The target is NADH-quinone oxidoreductase subunit I from bacteria.

Target sequence: MAKIFGAVEIDTNRCKGCNLCVVACPADVLSLQPKEVNDRGYHFAYAVSEEKCVGCGSCAAVCPDACIEVYRVVKKDA

Starting binder: SERERLRRYQESWRLFRDNMAYHIRHMRRKGASREELIEGALDDYITTKAMIRIIRRMMPGSPEAERFMRRILRTFFILMDILLRQ

Computed backbone of the complex, before any changes:
């Protein structure tokens, strides 16, 4: 049986931590890093629960810095 | 609800506002010139305007959201004035 997974990639150095993607995600996949900052000193978004991603693309649609790509992949159960 | 959605955008603004302050302080500690700090602030302004566009798109016709968006811009310039004086 084939299973569809979502995957999200974030260009963390372009991210300014506006949190809009966290608001948009229906599955609570994303959060802001509480301790780490990127090279420019911003706490950036990351996938805290990436296994929950369904690939809907809502996060990418609201990102003001266009730093998010969303994919859907099909994986076969072993 | 519309009220809960606005609350989440208000929280997002607070987090981004704090994040911009972290950025400027971080760059200053690394020896950034005043020109580099101003360039970063202009870049933050672009993101701030994009956030406003997204909030307007997601909450069309909301008087509370419109008031909040005006406060975002006012607060942004106050914040930059404070942070860039140092």
């Amino acid at each position: 049986m084939a299973k569809i997974f979502g995957a999200v990639e974030i260009d963390t150095n372009r991210c300014k931590g506006c949190n809009l993607c966290v608001v948009a995600c229906p599955a609570d996949v994303l959060s802001l890093q509480p301790k780490e900052v990127n090279d420019r000193g911003y706490h950036f978004a990351y996938a805290v629960s990436e296994e929950k991603c369904v690939g809907c693309g809502s996060c990418a649609a609201v990102c003001p810095d266009a730093c998010i790509e969303v994919y859907r992949v099909v994986k076969k159960d072993a | 609800s519309e009220r809960e959605r606005l609350r989440r955008y208000q929280e997002s603004w607070r987090l981004f506002r704090d994040n911009m302050a972290y950025h400027i302080r971080h760059m200053r500690r690394k020896g950034a010139s005043r020109e580099e700090l101003i360039e970063g602030a202009l870049d933050d302004y672009i993101t701030t305007k994009a956030m406003i566009r997204i909030i307007r798109r997601m909450m069309p016709g909301s008087p509370e959201a419109e008031r909040f968006m005006r406060r975002i811009l006012r607060t942004f310039f106050i914040l930059m004035d404070i942070l860039l004086r140092q």

Nothing here was measured: the structures and all effects on binding are a model's predictions.

## Variant 1

What happens when the binder takes N19Y + D44E + I54V?

Prediction: Binding is far weaker, and the variant cannot be placed reliably on the target. In the starting binder, Asn19 on helix 1 hydrogen-bonds to the backbone of target Lys16 and His43. On helix 2, Asp44 bonds to target Tyr42, and Ile54 rests on target Leu20, Val62 and Pro64. Longer side chains may spoil the hydrogen bonds, but no single mutation can be blamed.

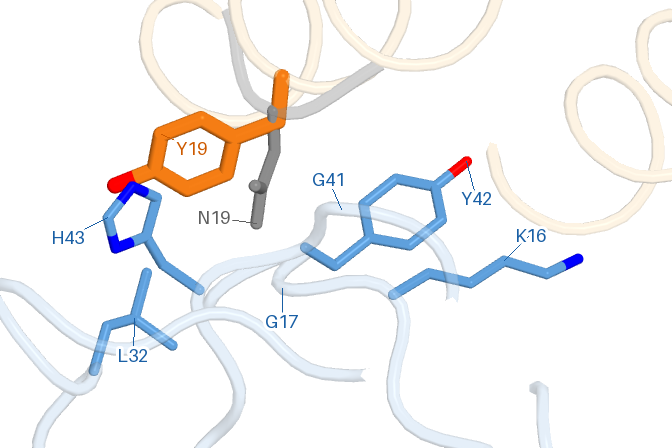
N19Y near target Lys16, Tyr42 and His43, with the old side chain gray, the new one orange and target residues blue. Only one of the repeated predictions is pictured each time, with dashes for its possible hydrogen bonds; the text goes by what most predictions agree on, which may be fewer bonds.

## Variant 2

How does the starting binder fare with S12W + N19Q?

Prediction: The pair is strongly deleterious and leaves no trustworthy pose. Binder Ser12, on helix 1, originally hydrogen-bonds to the target's Asn19, where tryptophan may be too bulky. Glutamine keeps the amide of the binder's Asn19 but carries it farther out, perhaps past its backbone partners.

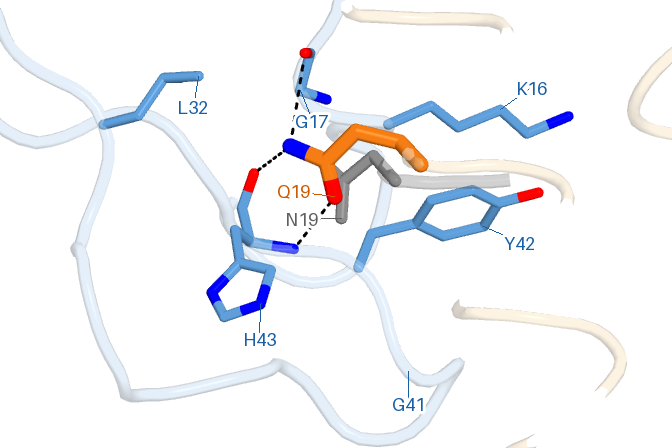
N19Q beside target Lys16, Gly17, Tyr42 and His43.

## Variant 3

What do L15F + F16N do to helix 1?

Prediction: The modelled interaction gets much weaker. Binder Leu15 lies against target Asn19 and Leu32, whereas phenylalanine keeps only Asn19. Binder Phe16 covers target Lys16 and Cys18, whereas asparagine keeps only Cys18. Reduced nonpolar packing is a plausible cause.

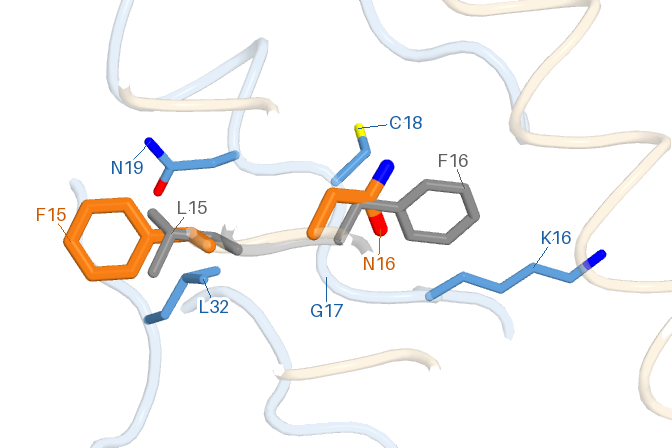
L15F and F16N with target Lys16, Cys18, Asn19 and Leu32.

## Variant 4

Where does Y9D + L15Q + A50Y lead?

Prediction: To much weaker binding. Binder Tyr9, on helix 1, leans on target Leu20, but aspartate only grazes target Val23. Gln15 keeps target Leu32 and loses target Asn19. On helix 2, Tyr50 adds target Val62 to alanine's contact with Pro64, which apparently cannot offset the more polar helix 1.

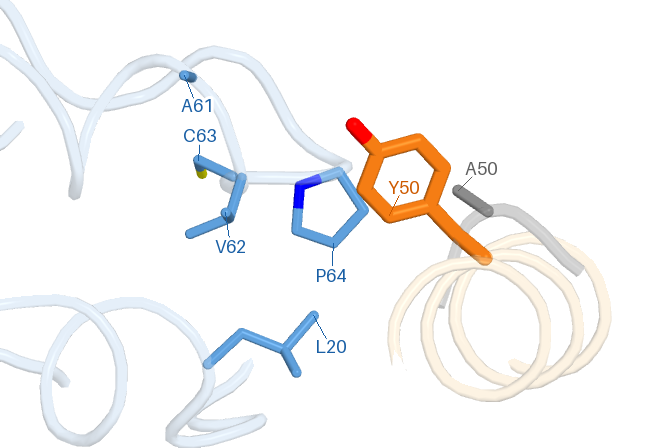
A50Y next to target Val62 and Pro64.

## Variant 5

What is the effect of R8I + L15Y + M51F?

Prediction: The set is harmful, although each position keeps its target partners: Val23 for position 8, Asn19 and Leu32 for 15, and Cys18 and Leu20 for 51. Elsewhere, binder Ser12 loses its bond to target Asn19 and binder Phe16 leaves target Lys16. The new side chains may seat helix 1 differently.

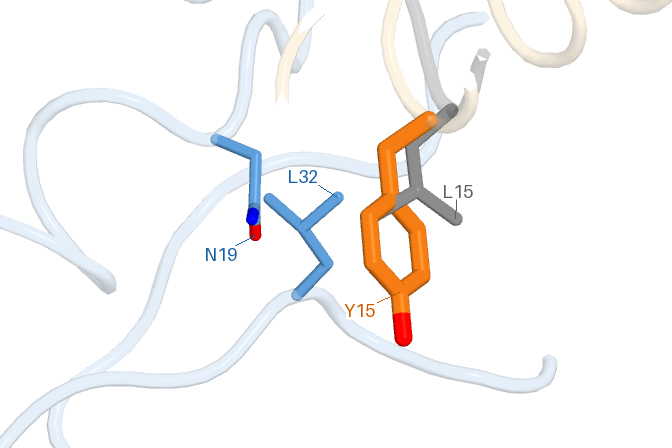
L15Y with target Asn19 and Leu32.

## Variant 6

And if the starting binder carries S12L + H26E?

Prediction: Binding weakens sharply, with no dependable docked structure. Leucine cannot replace the hydrogen bond from binder Ser12 to target Asn19. Glutamate replaces the ring that binder His26 sets against target Gly41, and might be repelled by nearby target Asp39.

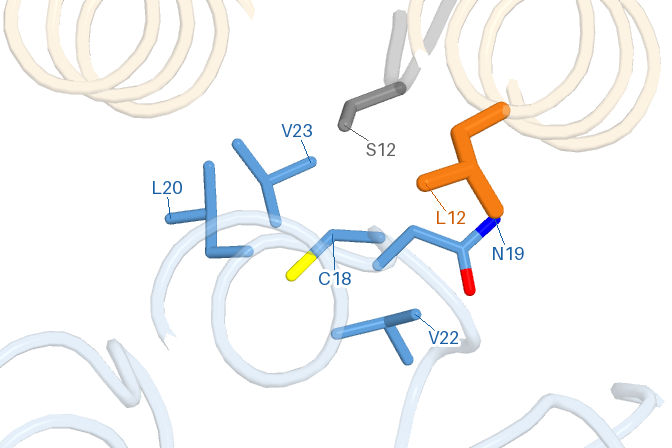
S12L among target Cys18, Asn19 and Leu20.

## Variant 7

What follows from Y22Q + D44N?

Prediction: The pair is beneficial, and this becomes the best design so far. Binder Tyr22 rested on target His43, while glutamine just brushes target Val37, Gly41 and His43. Asn44 retains aspartate's hydrogen bond to target Tyr42 without the charge, which may be easier to bury. Binder Lys30 also gains a bond to the backbone of target Asp39, while binder Asn19 loses its bond to target Lys16. Either mutation could account for the gain, and both are carried forward.

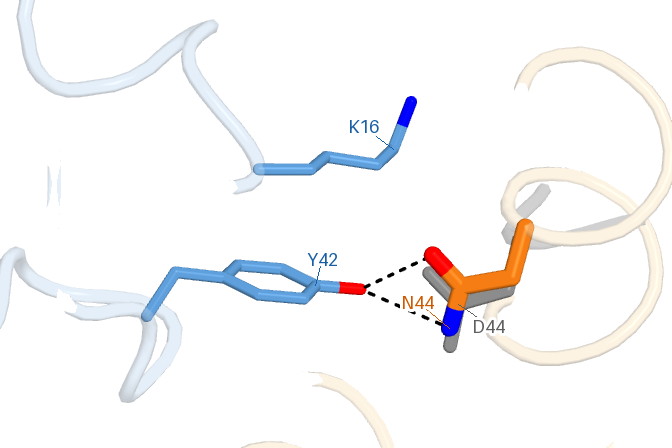
D44N beside target Lys16 and Tyr42.

## Variant 8

Building on variant 7, what do F16Y + D43S bring?

Prediction: The modelled interaction gets weaker. Binder Asp43, on helix 2, forms salt bridges with target Lys16 and Arg40. Serine hydrogen-bonds to that lysine but offers no negative charge, a likely cost at this basic patch. Tyr16 also gives up phenylalanine's contact with target Lys16.

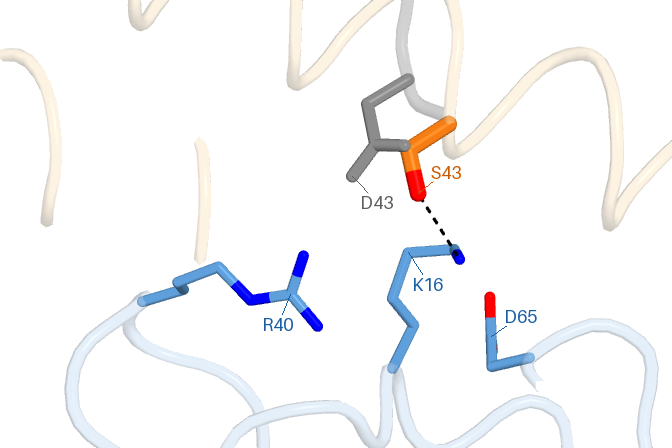
D43S with target Lys16, Arg40 and Asp65.

## Variant 9

What comes of K30L + N44V?

Prediction: The combination is very harmful. Binder Lys30 bonds to the backbone of target Asp39, but leucine finds no lasting partner. Valine cannot make Asn44's bond to target Tyr42 and hardly reaches it. Binder His26 also lets go of target Asp39 and Arg40, suggesting a looser hold on this loop.

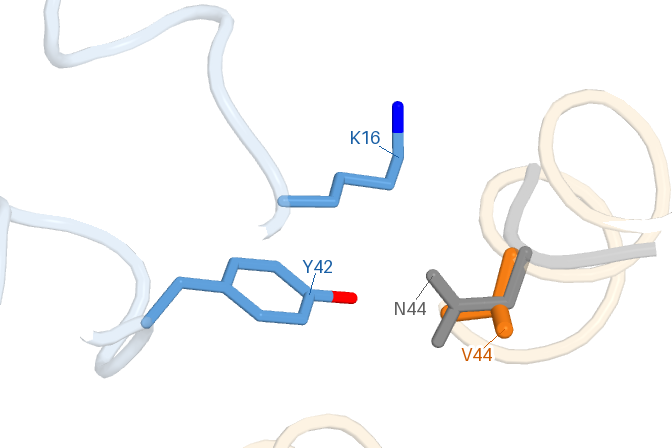
N44V near target Lys16 and Tyr42.

## Variant 10

How does helix 1 respond to R8Q + F16L + H26S?

Prediction: Binding is weaker. Gln8 still touches target Val23 but lacks arginine's bond to the backbone of target Val22. Leu16 preserves contact with target Lys16 and Cys18. Ser26 seems too short to replace histidine, which bonds to the backbone of target Asp39 and lies against Arg40 and Gly41.

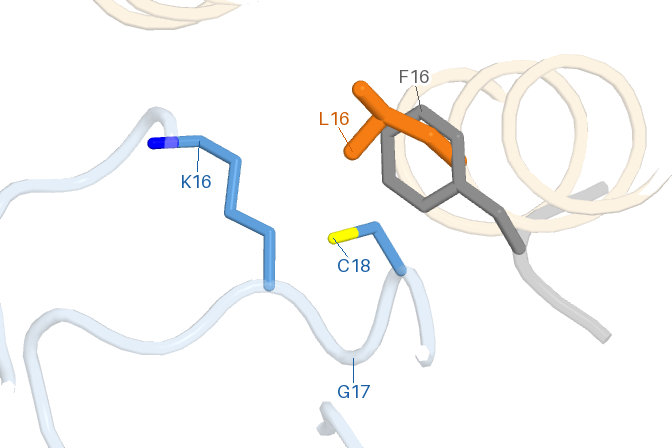
F16L against target Lys16, Gly17 and Cys18.

## Variant 11

What does M20E + Q22K + T47R do?

Prediction: It is strongly deleterious, and the binder shifts on the target. Glu20 loses methionine's faint contact with target Tyr42, while Lys22 gains a bond to target His43. On helix 2, Arg47 trades threonine's hydrogen bonds to target Lys16 and Asp65 for a salt bridge with Asp65. These attractive pairings apparently cannot compensate as binder Arg8, Tyr9 and Ser12 lose their original packing.

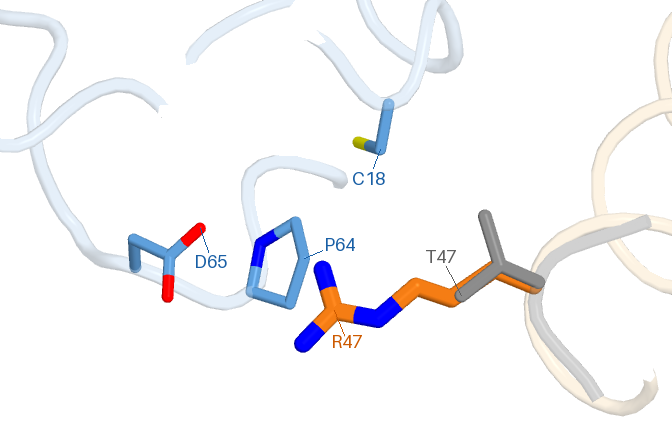
T47R near target Cys18, Pro64 and Asp65, with the old binder laid onto the new pose.

## Variant 12

Which way does F16L + T47L + R57K move binding?

Prediction: The modelled interaction weakens. Leu47 contacts target Lys16, Cys18 and Pro64 but lacks the hydroxyl that bonded to Lys16 and Asp65. Binder Asp43 also loses its salt bridge to that lysine, so packing may be a poor substitute for polar pairing here. Leu16 keeps only target Cys18, and Lys57 drops arginine's light touch on target Ala61 and Val62.

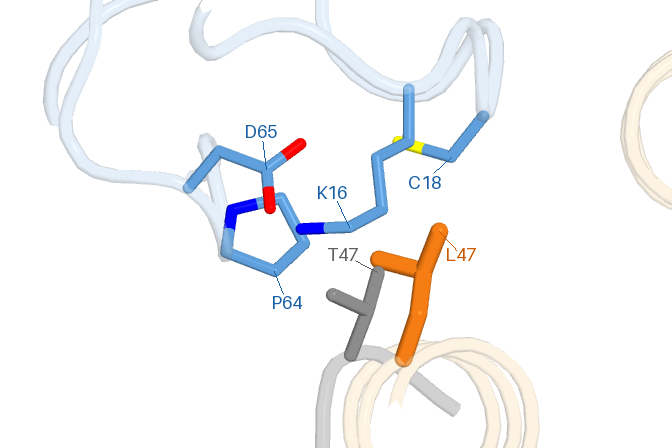
T47L among target Lys16, Cys18, Pro64 and Asp65.

## Variant 13

What should we expect from N19T + M20Y + H23D?

Prediction: Binding is far weaker, and the pose becomes uncertain. In the best design so far, binder Asn19 bonds to the backbone of target Gly17 and His43, and binder His23 to that of target Arg40. Both lie against target Tyr42, which binder Met20 grazes. Threonine and aspartate may fall short of those backbone partners, while tyrosine may crowd the site.

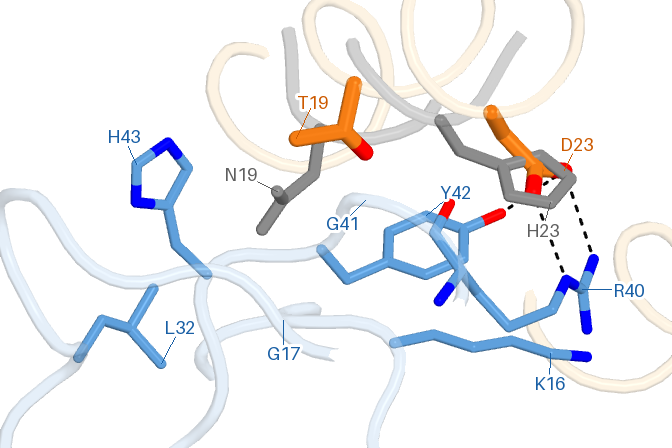
N19T and H23D with target Gly17, Arg40, Tyr42 and His43.

## Variant 14

What is the result of Q22N + D43E + I54T?

Prediction: Binding is stronger, and all three mutations enter the best design so far. Asn22 turns glutamine's glancing contacts into a hydrogen bond with the backbone of target Gly41. Glu43 keeps the salt bridge to target Arg40, although both it and binder Thr47 lose their links to target Lys16. Thr54 sits on target Leu20 and Val62, as isoleucine did. The new backbone bond is a plausible source of the gain, but it is not tested alone.

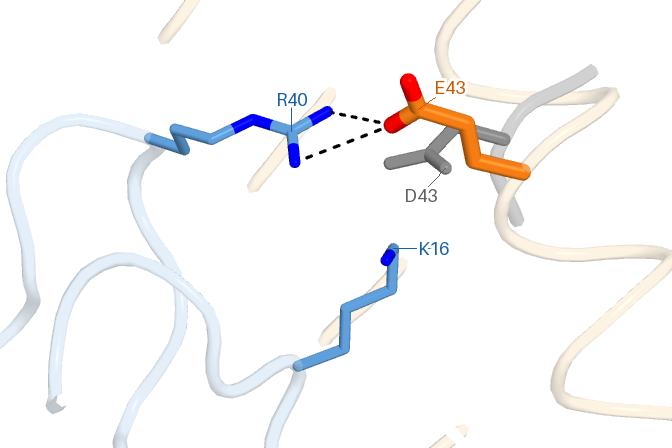
D43E beside target Lys16 and Arg40.

## Variant 15

Starting from variant 14, what do N19A + E43T + G61N do?

Prediction: They are highly deleterious. Ala19 still touches target Tyr42 but cannot make asparagine's bonds to the backbone of target Gly17 and His43. Thr43 exchanges the salt bridge with target Arg40 for hydrogen bonding to target Lys16. Binder position 61, in a loop, has no steady contact either way, so the first two mutations are likelier causes.

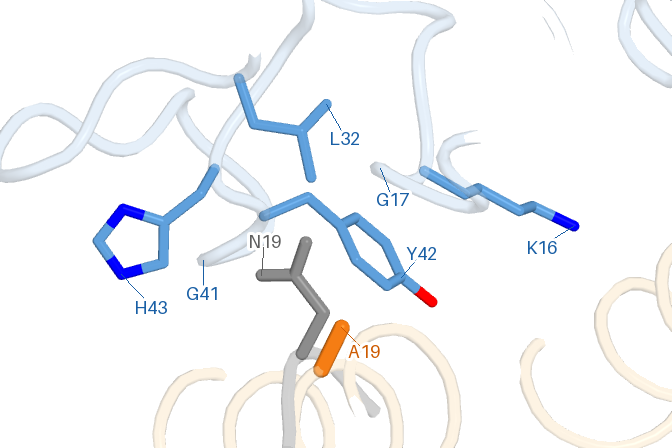
N19A near target Gly17, Tyr42 and His43.

## Variant 16

How does the design fare with F16E + N19Y + M51F?

Prediction: The modelled interaction is much weaker, and no reliable arrangement emerges. Glutamate puts a charge where binder Phe16 covered target Lys16 and Cys18. Tyrosine removes the amide of binder Asn19, and a rigid ring replaces flexible Met51 against target Cys18 and Leu20. Any of these could contribute.

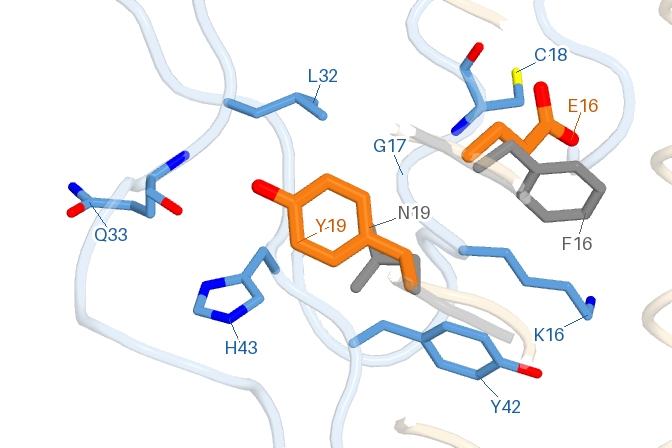
N19Y and F16E near target Lys16, Cys18, Tyr42 and His43, with the variant laid onto the earlier design's pose.

## Variant 17

What about R8K + S12T + F16K?

Prediction: The set is harmful. Lys8 loses arginine's bond to the backbone of target Val22 and only skims Val23. Thr12 preserves serine's bond to target Asn19. The binder's new Lys16 keeps target Cys18 but leaves the target's own Lys16, possibly through charge repulsion.

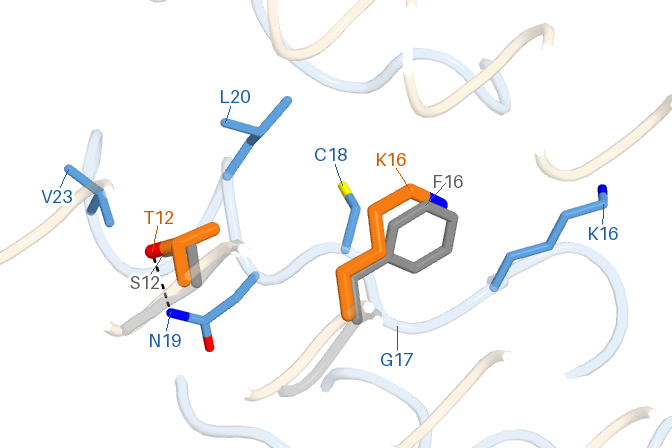
S12T and F16K with target Lys16, Cys18 and Asn19.

## What the predictions favor

The best design overall is variant 14, with far stronger predicted binding than the start and a confidently modelled interface. Relative to the start it carries Y22N + D43E + D44N + I54T.

Final binder: SERERLRRYQESWRLFRDNMANHIRHMRRKGASREELIEGALENYITTKAMIRTIRRMMPGSPEAERFMRRILRTFFILMDILLRQ

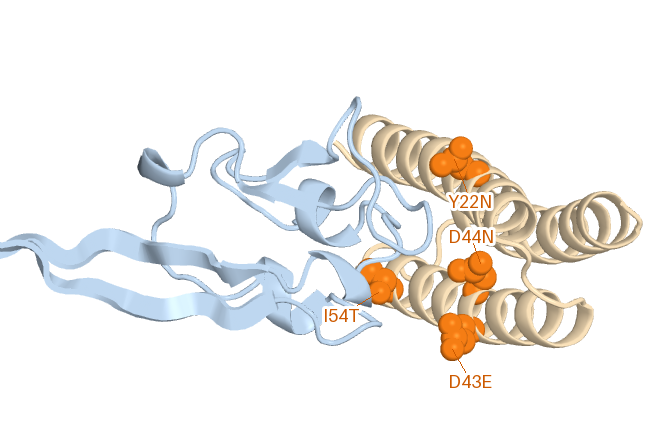
The whole final complex, with the target pale blue, the binder pale orange and side chains that differ from the start as orange spheres.

Because mutations always come in groups, each preference is an inference.

On helix 1, the predictions favor polar side chains that reach the target's backbone. Binder Asn19 stands out, since every variant replacing it fares far worse. Asn22, His23, His26 and Lys30 line the target loop from Asp39 to Tyr42. Arg8 bonds to target Val22, and a small hydroxyl at position 12 suits target Asn19.

Nonpolar packing comes from binder Tyr9, Leu15, Phe16, Ala50 and Met51, with Thr54 alongside, over target Cys18, Leu20, Val23, Leu32, Val62 and Pro64. On helix 2, the predictions also favor an acid at 43 facing target Arg40, asparagine at 44 for target Tyr42, and threonine at 47 for target Asp65.

They disfavor replacing binder Asn19 or Phe16, putting bulk at 12 or rings at 15, removing the charge at 43, and trading the hydrogen bonds at 30, 44 or 47 for nonpolar side chains.